# Mutating a minibinder against a Bacteroidota ester cyclase

The binder covers a surface of the target made of helices, strands and the loops joining them, with charged side chains scattered across it. The target is an ester cyclase from Bacteroidota, possibly one domain of the protein, and the binder is a helical design of 68 residues. Every structure and outcome here comes from prediction, and none has been measured at the bench.

Target sequence: MAQHPASATAPTDLPAPVSAELAGTVSSVKSPKEIVKDFLSQVRSGLYPEKAGAYMADTVLAHQINSENPVTVRRTPANYTAHVREFLTLFGRFEFEITELLAEDDKVYARWIQKGIHQSAIDNYEPTGLPLIEFTSAVYRVEKEKIVEYWIQSDRQGMDEQLKKNAVLASGK

Starting binder: RRRKAPMTADTRDMAEQVAEALVAHARKTGLGGLSAEELYERARKRQFEFMPEFDEDEFLEILEEAKR

Initially, the binder's first helix lies along the target's strand at V71 to R75, its second meets target E68, D123 and R156, and its third sits against the target helix carrying H83. Mutations are always in the binder, and each mutant is made from and compared with the best design so far, the incumbent.

1. T11I changes a threonine in the first helix that has no steady contact with the target. The predicted effect on binding is favorable, and this mutant becomes the incumbent. I11 only grazes target N79 and A82, but the binder's neighboring D10 gains hydrogen bonds to target T76 and N79. The more hydrophobic side chain may help seat this end of the helix.

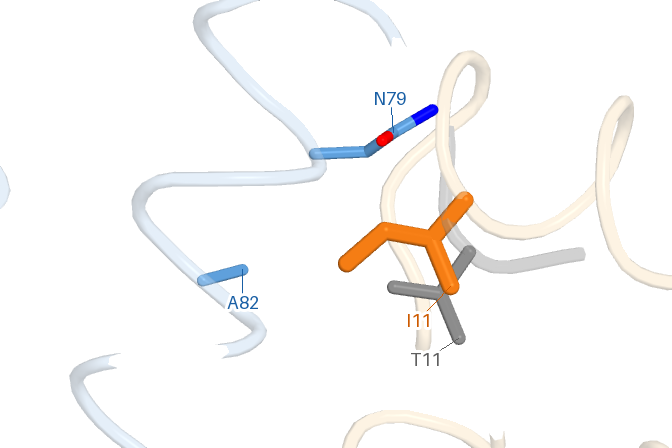
T11I beside target N79 and A82, with the old side chain gray, the new one orange and target residues blue. The close-ups each come from a single predicted structure, whose polar contacts are dashed; some don't hold up in repeat predictions, and the text doesn't count them.

2. K4E reverses a charge that pairs with target E86, while F50L shrinks a third-helix residue that rests against target Q64 and hydrogen-bonds through its backbone to target R75. For predicted binding, the pair is strongly detrimental. The mutant cannot be placed on the target with confidence. Repulsion from E86 and loss of the aromatic ring are both plausible causes.

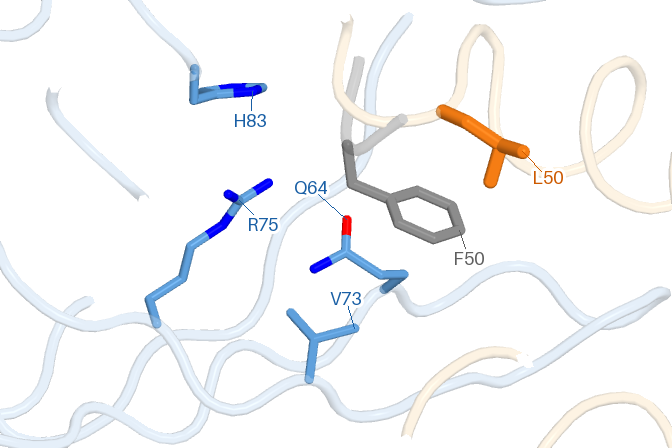
F50L, overlaid on the incumbent's pose, with target Q64, V73, R75 and H83.

3. M14G removes a first-helix side chain lying across target V73, R75 and N79, and R46E reverses a second-helix charge held close to the like-charged target R156. With both made, recognition of the target is expected to deteriorate sharply. No reliable pose emerges. Glutamate might suit R156, but it could repel target E68, and glycine both gives up packing and tends to destabilize helices.

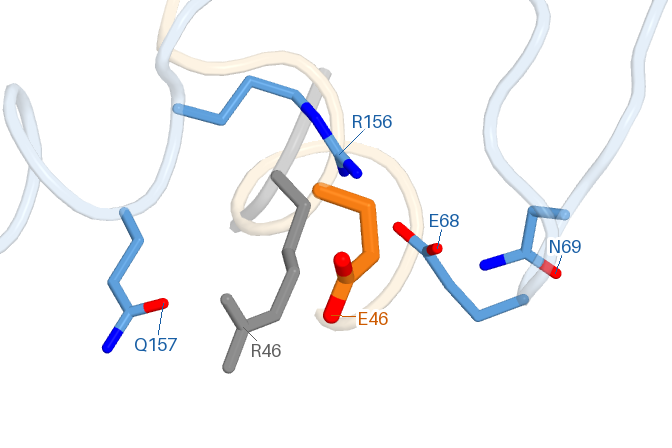
R46E, overlaid on the incumbent's pose, with target E68, N69, R156 and Q157.

4. M14G, A43L and R46M together strip the side chain from target V73, enlarge an alanine that brushes target N69, and remove the charge beside target R156. The computed effect is very unfavorable. Again the binding mode is uncertain. The shared glycine is a natural suspect here and in the previous mutant, although it is never tested alone.

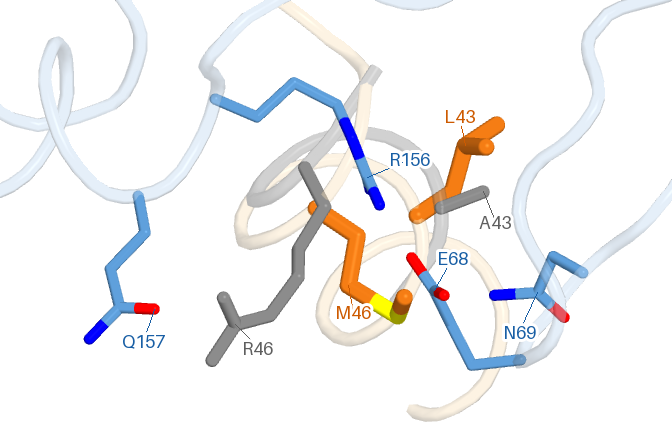
R46M and A43L, overlaid on the incumbent's pose, with target E68, N69, R156 and Q157.

5. D13N and E53Q turn two acids into amides. D13 forms a salt bridge with target R74, while E53 forms one with target R75 and also contacts target A82 and H83. As far as modelled binding goes, the combination is detrimental. The mutant has no dependable placement. Amides can still hydrogen-bond but cannot pair charges, so either lost salt bridge could be responsible.

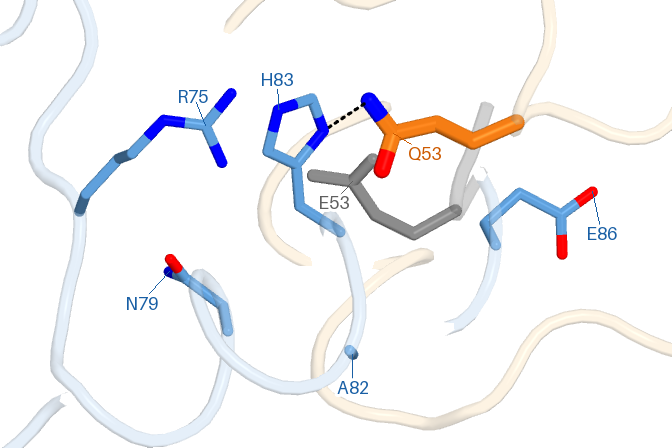
E53Q with target R75, N79, A82, H83 and E86.

6. M14N, Q17M and F50S alter the residues against target V73, R74 and Q64, respectively; Q17 also hydrogen-bonds to the backbone of R74. Recognition is predicted to fall steeply. The pose is unresolved. Two hydrophobic side chains become small and polar while a hydrogen-bonding amide disappears, and any of these could loosen the hold on the target's strands.

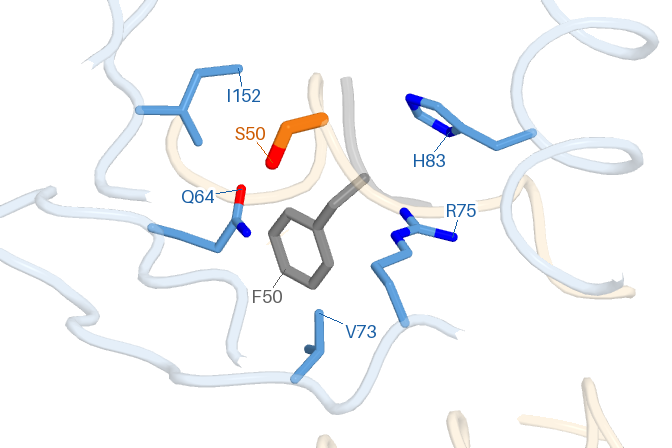
F50S, overlaid on the incumbent's pose, with target Q64, V73, R75, H83 and I152.

7. Q17H replaces that amide at target R74, and V18W enlarges a valine nestled against target V71 and V73. The effect on predicted binding is heavily unfavorable. No convincing complex results. Tryptophan may be too bulky between helix and strand, or histidine may fail to reach the target backbone.

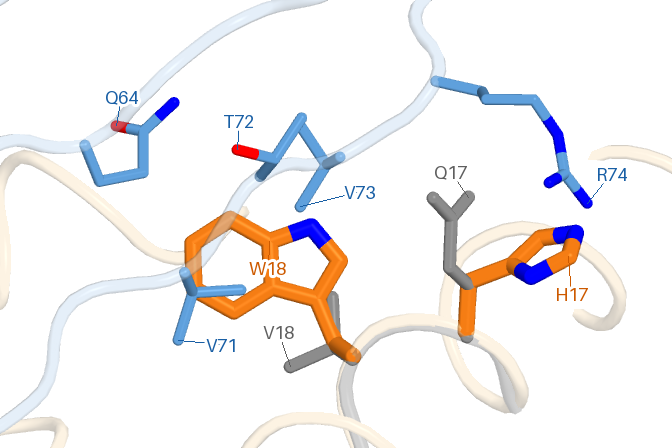
Q17H and V18W, overlaid on the incumbent's pose, with target Q64, V71, T72, V73 and R74.

8. R2W changes a loop residue with no persistent target contact, and R46V shortens the arginine next to target R156. For binding, the pair is computed to be highly detrimental. The binder's position becomes uncertain. Valine is a poor helix former, which may matter, but the contacts offer no clear explanation.

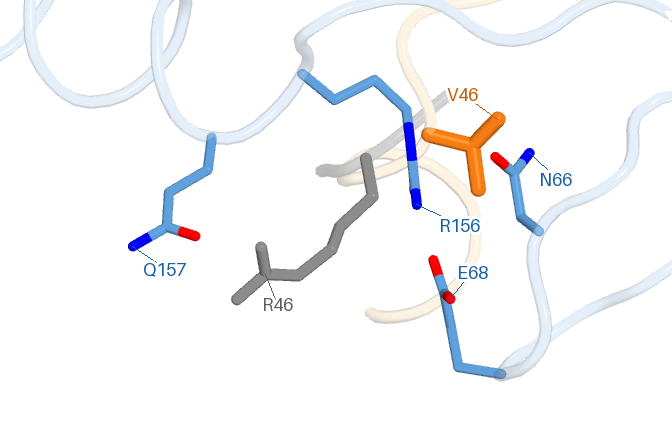
R46V, overlaid on the incumbent's pose, with target N66, E68, R156 and Q157.

9. M14L, on its own, swaps the methionine over target V73, R75 and N79 for a branched side chain. Recognition is expected to continue essentially unaltered, so the T11I design stays. L14 keeps V73 and N79 but misses R75. Binder D10 loses its hydrogen bonds, while binder I11 settles against target N79 and binder R44 bonds to the backbone of target D123. Leucine apparently supplies enough hydrophobic bulk.

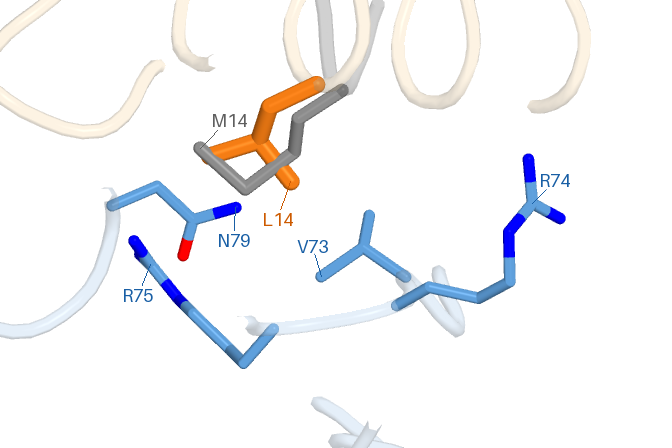
M14L with target V73, R74, R75 and N79.

10. Q17M removes the amide bonded to target R74, R42E reverses a charge that now has no steady partner, and R46Y puts a ring beside target R156. The predicted effect is severely unfavorable. There is no trustworthy pose to inspect. The lost hydrogen bond, a new acid near target E68 and crowding by tyrosine are all candidates.

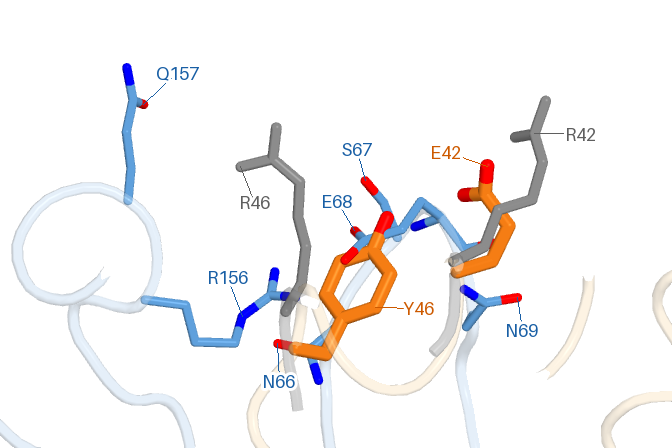
R46Y and R42E, overlaid on the incumbent's pose, with target N66, S67, E68, N69, R156 and Q157.

11. D10S and D13Q neutralize two first-helix aspartates, one hydrogen-bonded to target T76 and N79, the other paired with target R74. In terms of modelled binding, this is strongly detrimental. The mutant finds no well-defined position. Since M14L sheds the D10 bonds at no net cost, suspicion leans toward D13, though neither mutation is isolated.

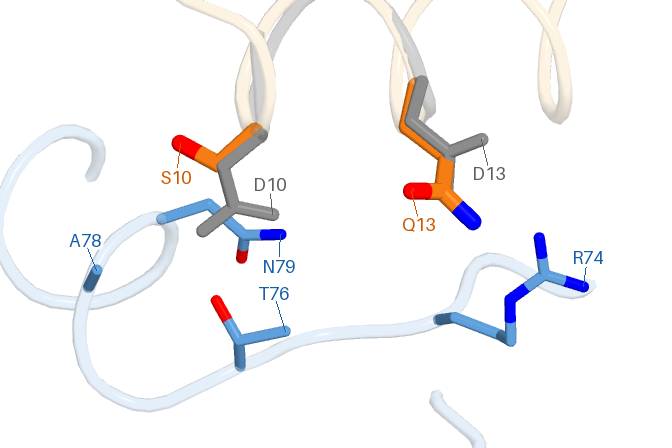
D10S and D13Q, overlaid on the incumbent's pose, with target R74, T76, A78 and N79.

12. D13E lengthens the acid at target R74, F50M replaces the ring on target Q64, and P52A replaces a proline against target H83, E86 and F87. With all three, recognition is predicted to deteriorate greatly. The placement is again doubtful. The charge survives, so a change in reach or in packing shape seems the likelier cause.

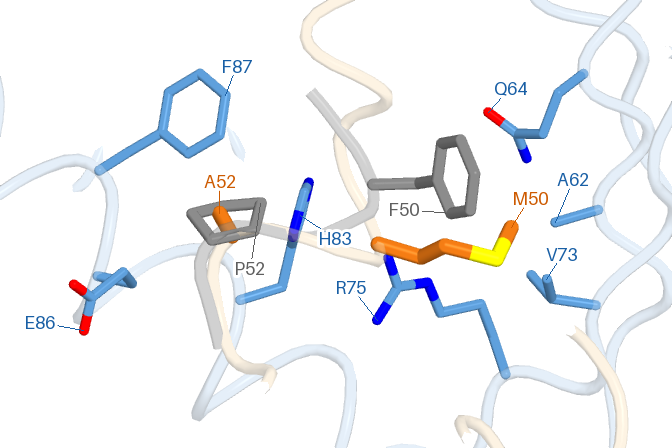
F50M and P52A, overlaid on the incumbent's pose, with target A62, Q64, V73, R75, H83, E86 and F87.

13. H25N changes a first-helix histidine that touches target P70 and bonds to the backbone of target E68, and R46Q changes the arginine beside target R156. The computed effect is favorable, and both mutations enter the incumbent. N25 hydrogen-bonds to target N69 and the P70 backbone. Q46 lies against E68, and its backbone bonds to R156. Relief of repulsion may contribute, but the other replacements of R46 also remove its positive charge, and those mutants fare badly. Their companion mutations, a particular fit of glutamine, or N25 could make the difference.

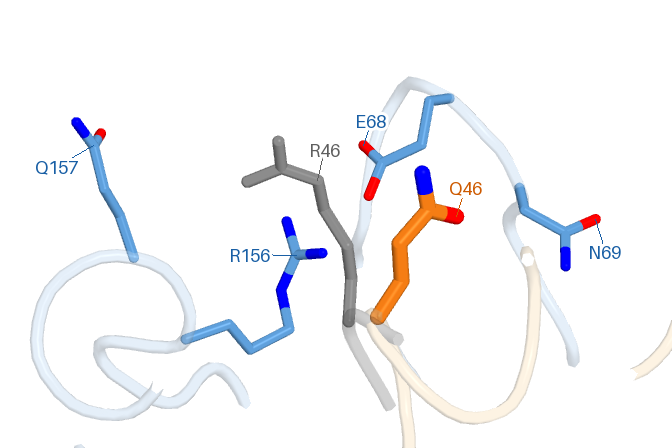
R46Q with target E68, N69, R156 and Q157.

14. M14L returns at target V73, R75 and N79, now with E49F, which replaces a third-helix glutamate only loosely touching target H83, F87 and S154. For predicted binding the pair is beneficial, and both are carried forward. L14 behaves as before, and F49 lightly contacts target H83, F87 and E134. Because M14L alone is neutral in the earlier background, E49F probably supplies the gain. The sparse contacts say little, but removing an acid from near F87 and E134 makes chemical sense.

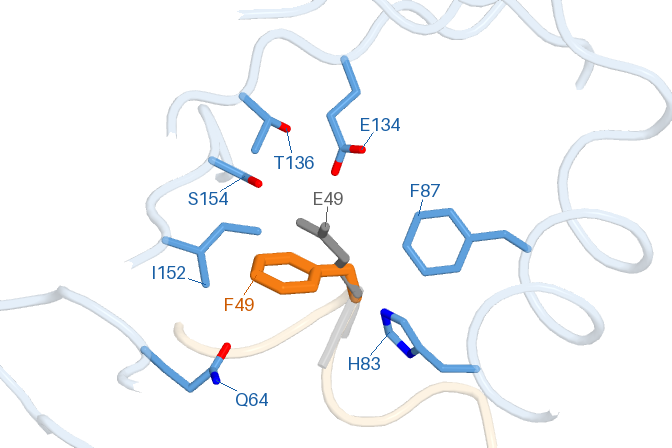
E49F with target Q64, H83, F87, E134, T136, I152 and S154.

15. F48R, P52S and E53Q remodel the third helix. F48 touches target I122, P52 lies along target H83, E86, F87 and L90, and E53 pairs with target R75 and bonds to target H83. Recognition is expected to improve, making this the incumbent. R48 keeps I122, reaches target L163 and forms salt bridges with target D123 and D160. S52 only skims the surface, binder F49 gains L90, and Q53 holds R75 by a hydrogen bond. The new charge pairs are an attractive explanation, but the credit cannot be divided. The salt bridge at 53 is evidently dispensable here, which casts further suspicion on D13N in mutant 5.

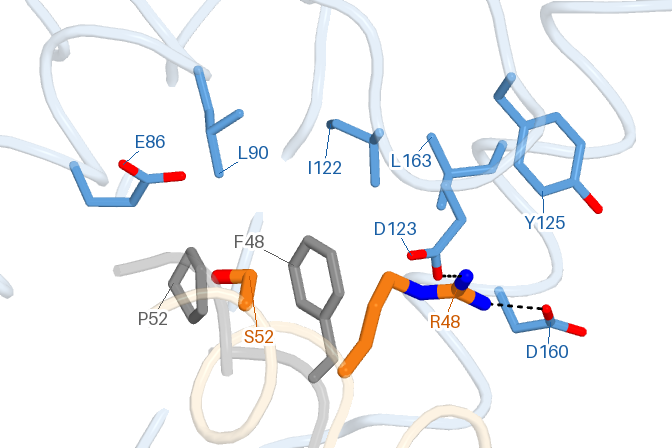
F48R and P52S with target E86, L90, I122, D123, Y125, D160 and L163.

16. L14Y, F49L and F50W resize three hydrophobic residues. L14 rests on target V73, F49 now sits among target F87, L90, F91, I122 and M159, and F50 covers target Q64, V71 and V73. The predicted effect is unfavorable, and the incumbent stands. Y14 spreads onto target R74, R75 and N79, but L49 loses F87 and L90, and W50 loses V73. A less well-filled hydrophobic pocket may outweigh the tyrosine's added reach.

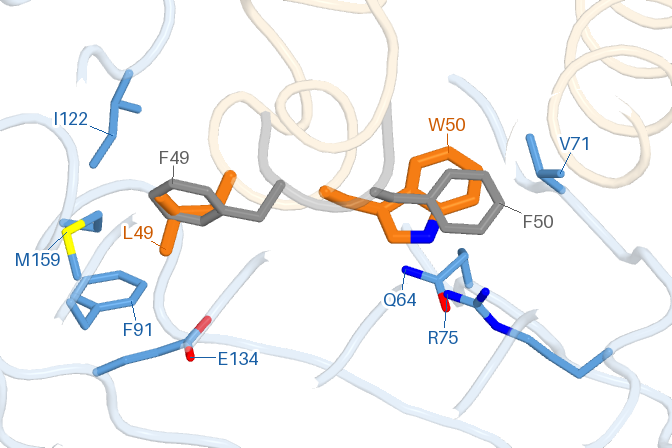
F49L and F50W with target Q64, V71, R75, F91, I122, E134 and M159.

17. N25D puts a charge on the amide bonded to target N69 and P70, and F49M replaces the ring in the pocket by target F87. As far as computed binding goes, this is highly detrimental, and neither is kept. D25 retains only a glancing contact with N69, and M49, like leucine, misses target F87 and L90. Aspartate cannot donate a hydrogen bond to a backbone carbonyl, which may explain why binder Q17 and A21 also lose contacts along the target strand.

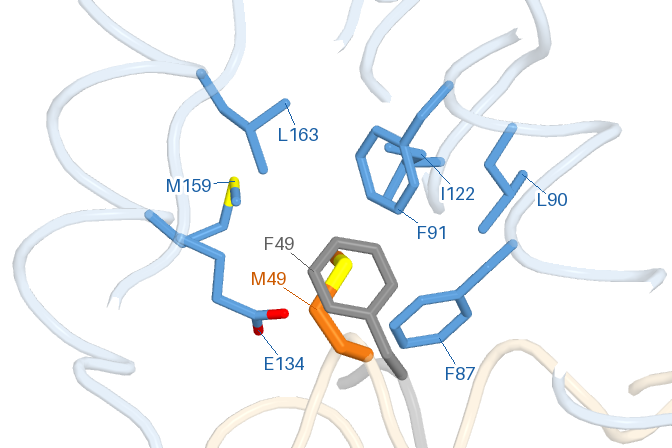
F49M with target F87, L90, F91, I122, E134, M159 and L163.

The best design is mutant 15, carrying T11I, M14L, H25N, R46Q, F48R, E49F, P52S and E53Q. It is predicted to bind far better than the starting design, with a confidently modelled interface.

Final binder: RRRKAPMTADIRDLAEQVAEALVANARKTGLGGLSAEELYERARKQQRFFMSQFDEDEFLEILEEAKR

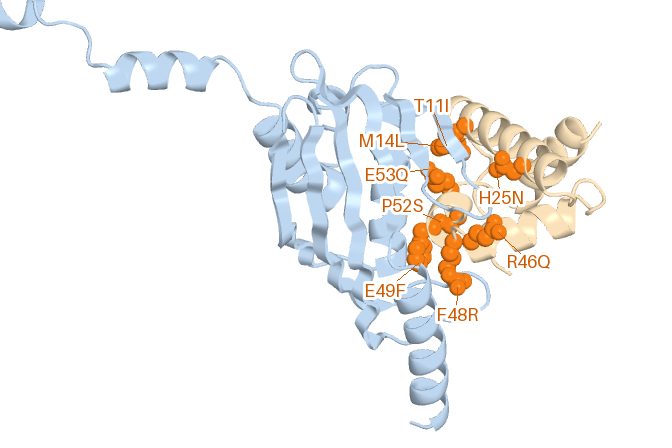
The final complex, with the target pale blue, the binder pale orange and side chains that differ from the start as orange spheres.

The predictions favor a hydrophobic core with well-matched polar contacts around it. Phenylalanine at binder position 49 fills the target pocket of F87, L90, F91, I122 and M159, and another at 50 covers target Q64, V71 and V73. The first helix does well with isoleucine at 11, leucine or methionine at 14, and small residues at 18 and 21 facing the strand. Amides suit position 17 at the target R74 backbone, 25 and 46 at the target's N69 loop, and 53 at target R75. Positive charges fit at 48, facing target D123 and D160, at 44, facing D123, and at 4, facing target E86.

The predictions argue against replacing either phenylalanine, giving up D13, or placing glycine or asparagine at 14, tryptophan at 18 or an acid at 25. Each of these warnings comes from a mutant with several changes, so its individual weight remains uncertain.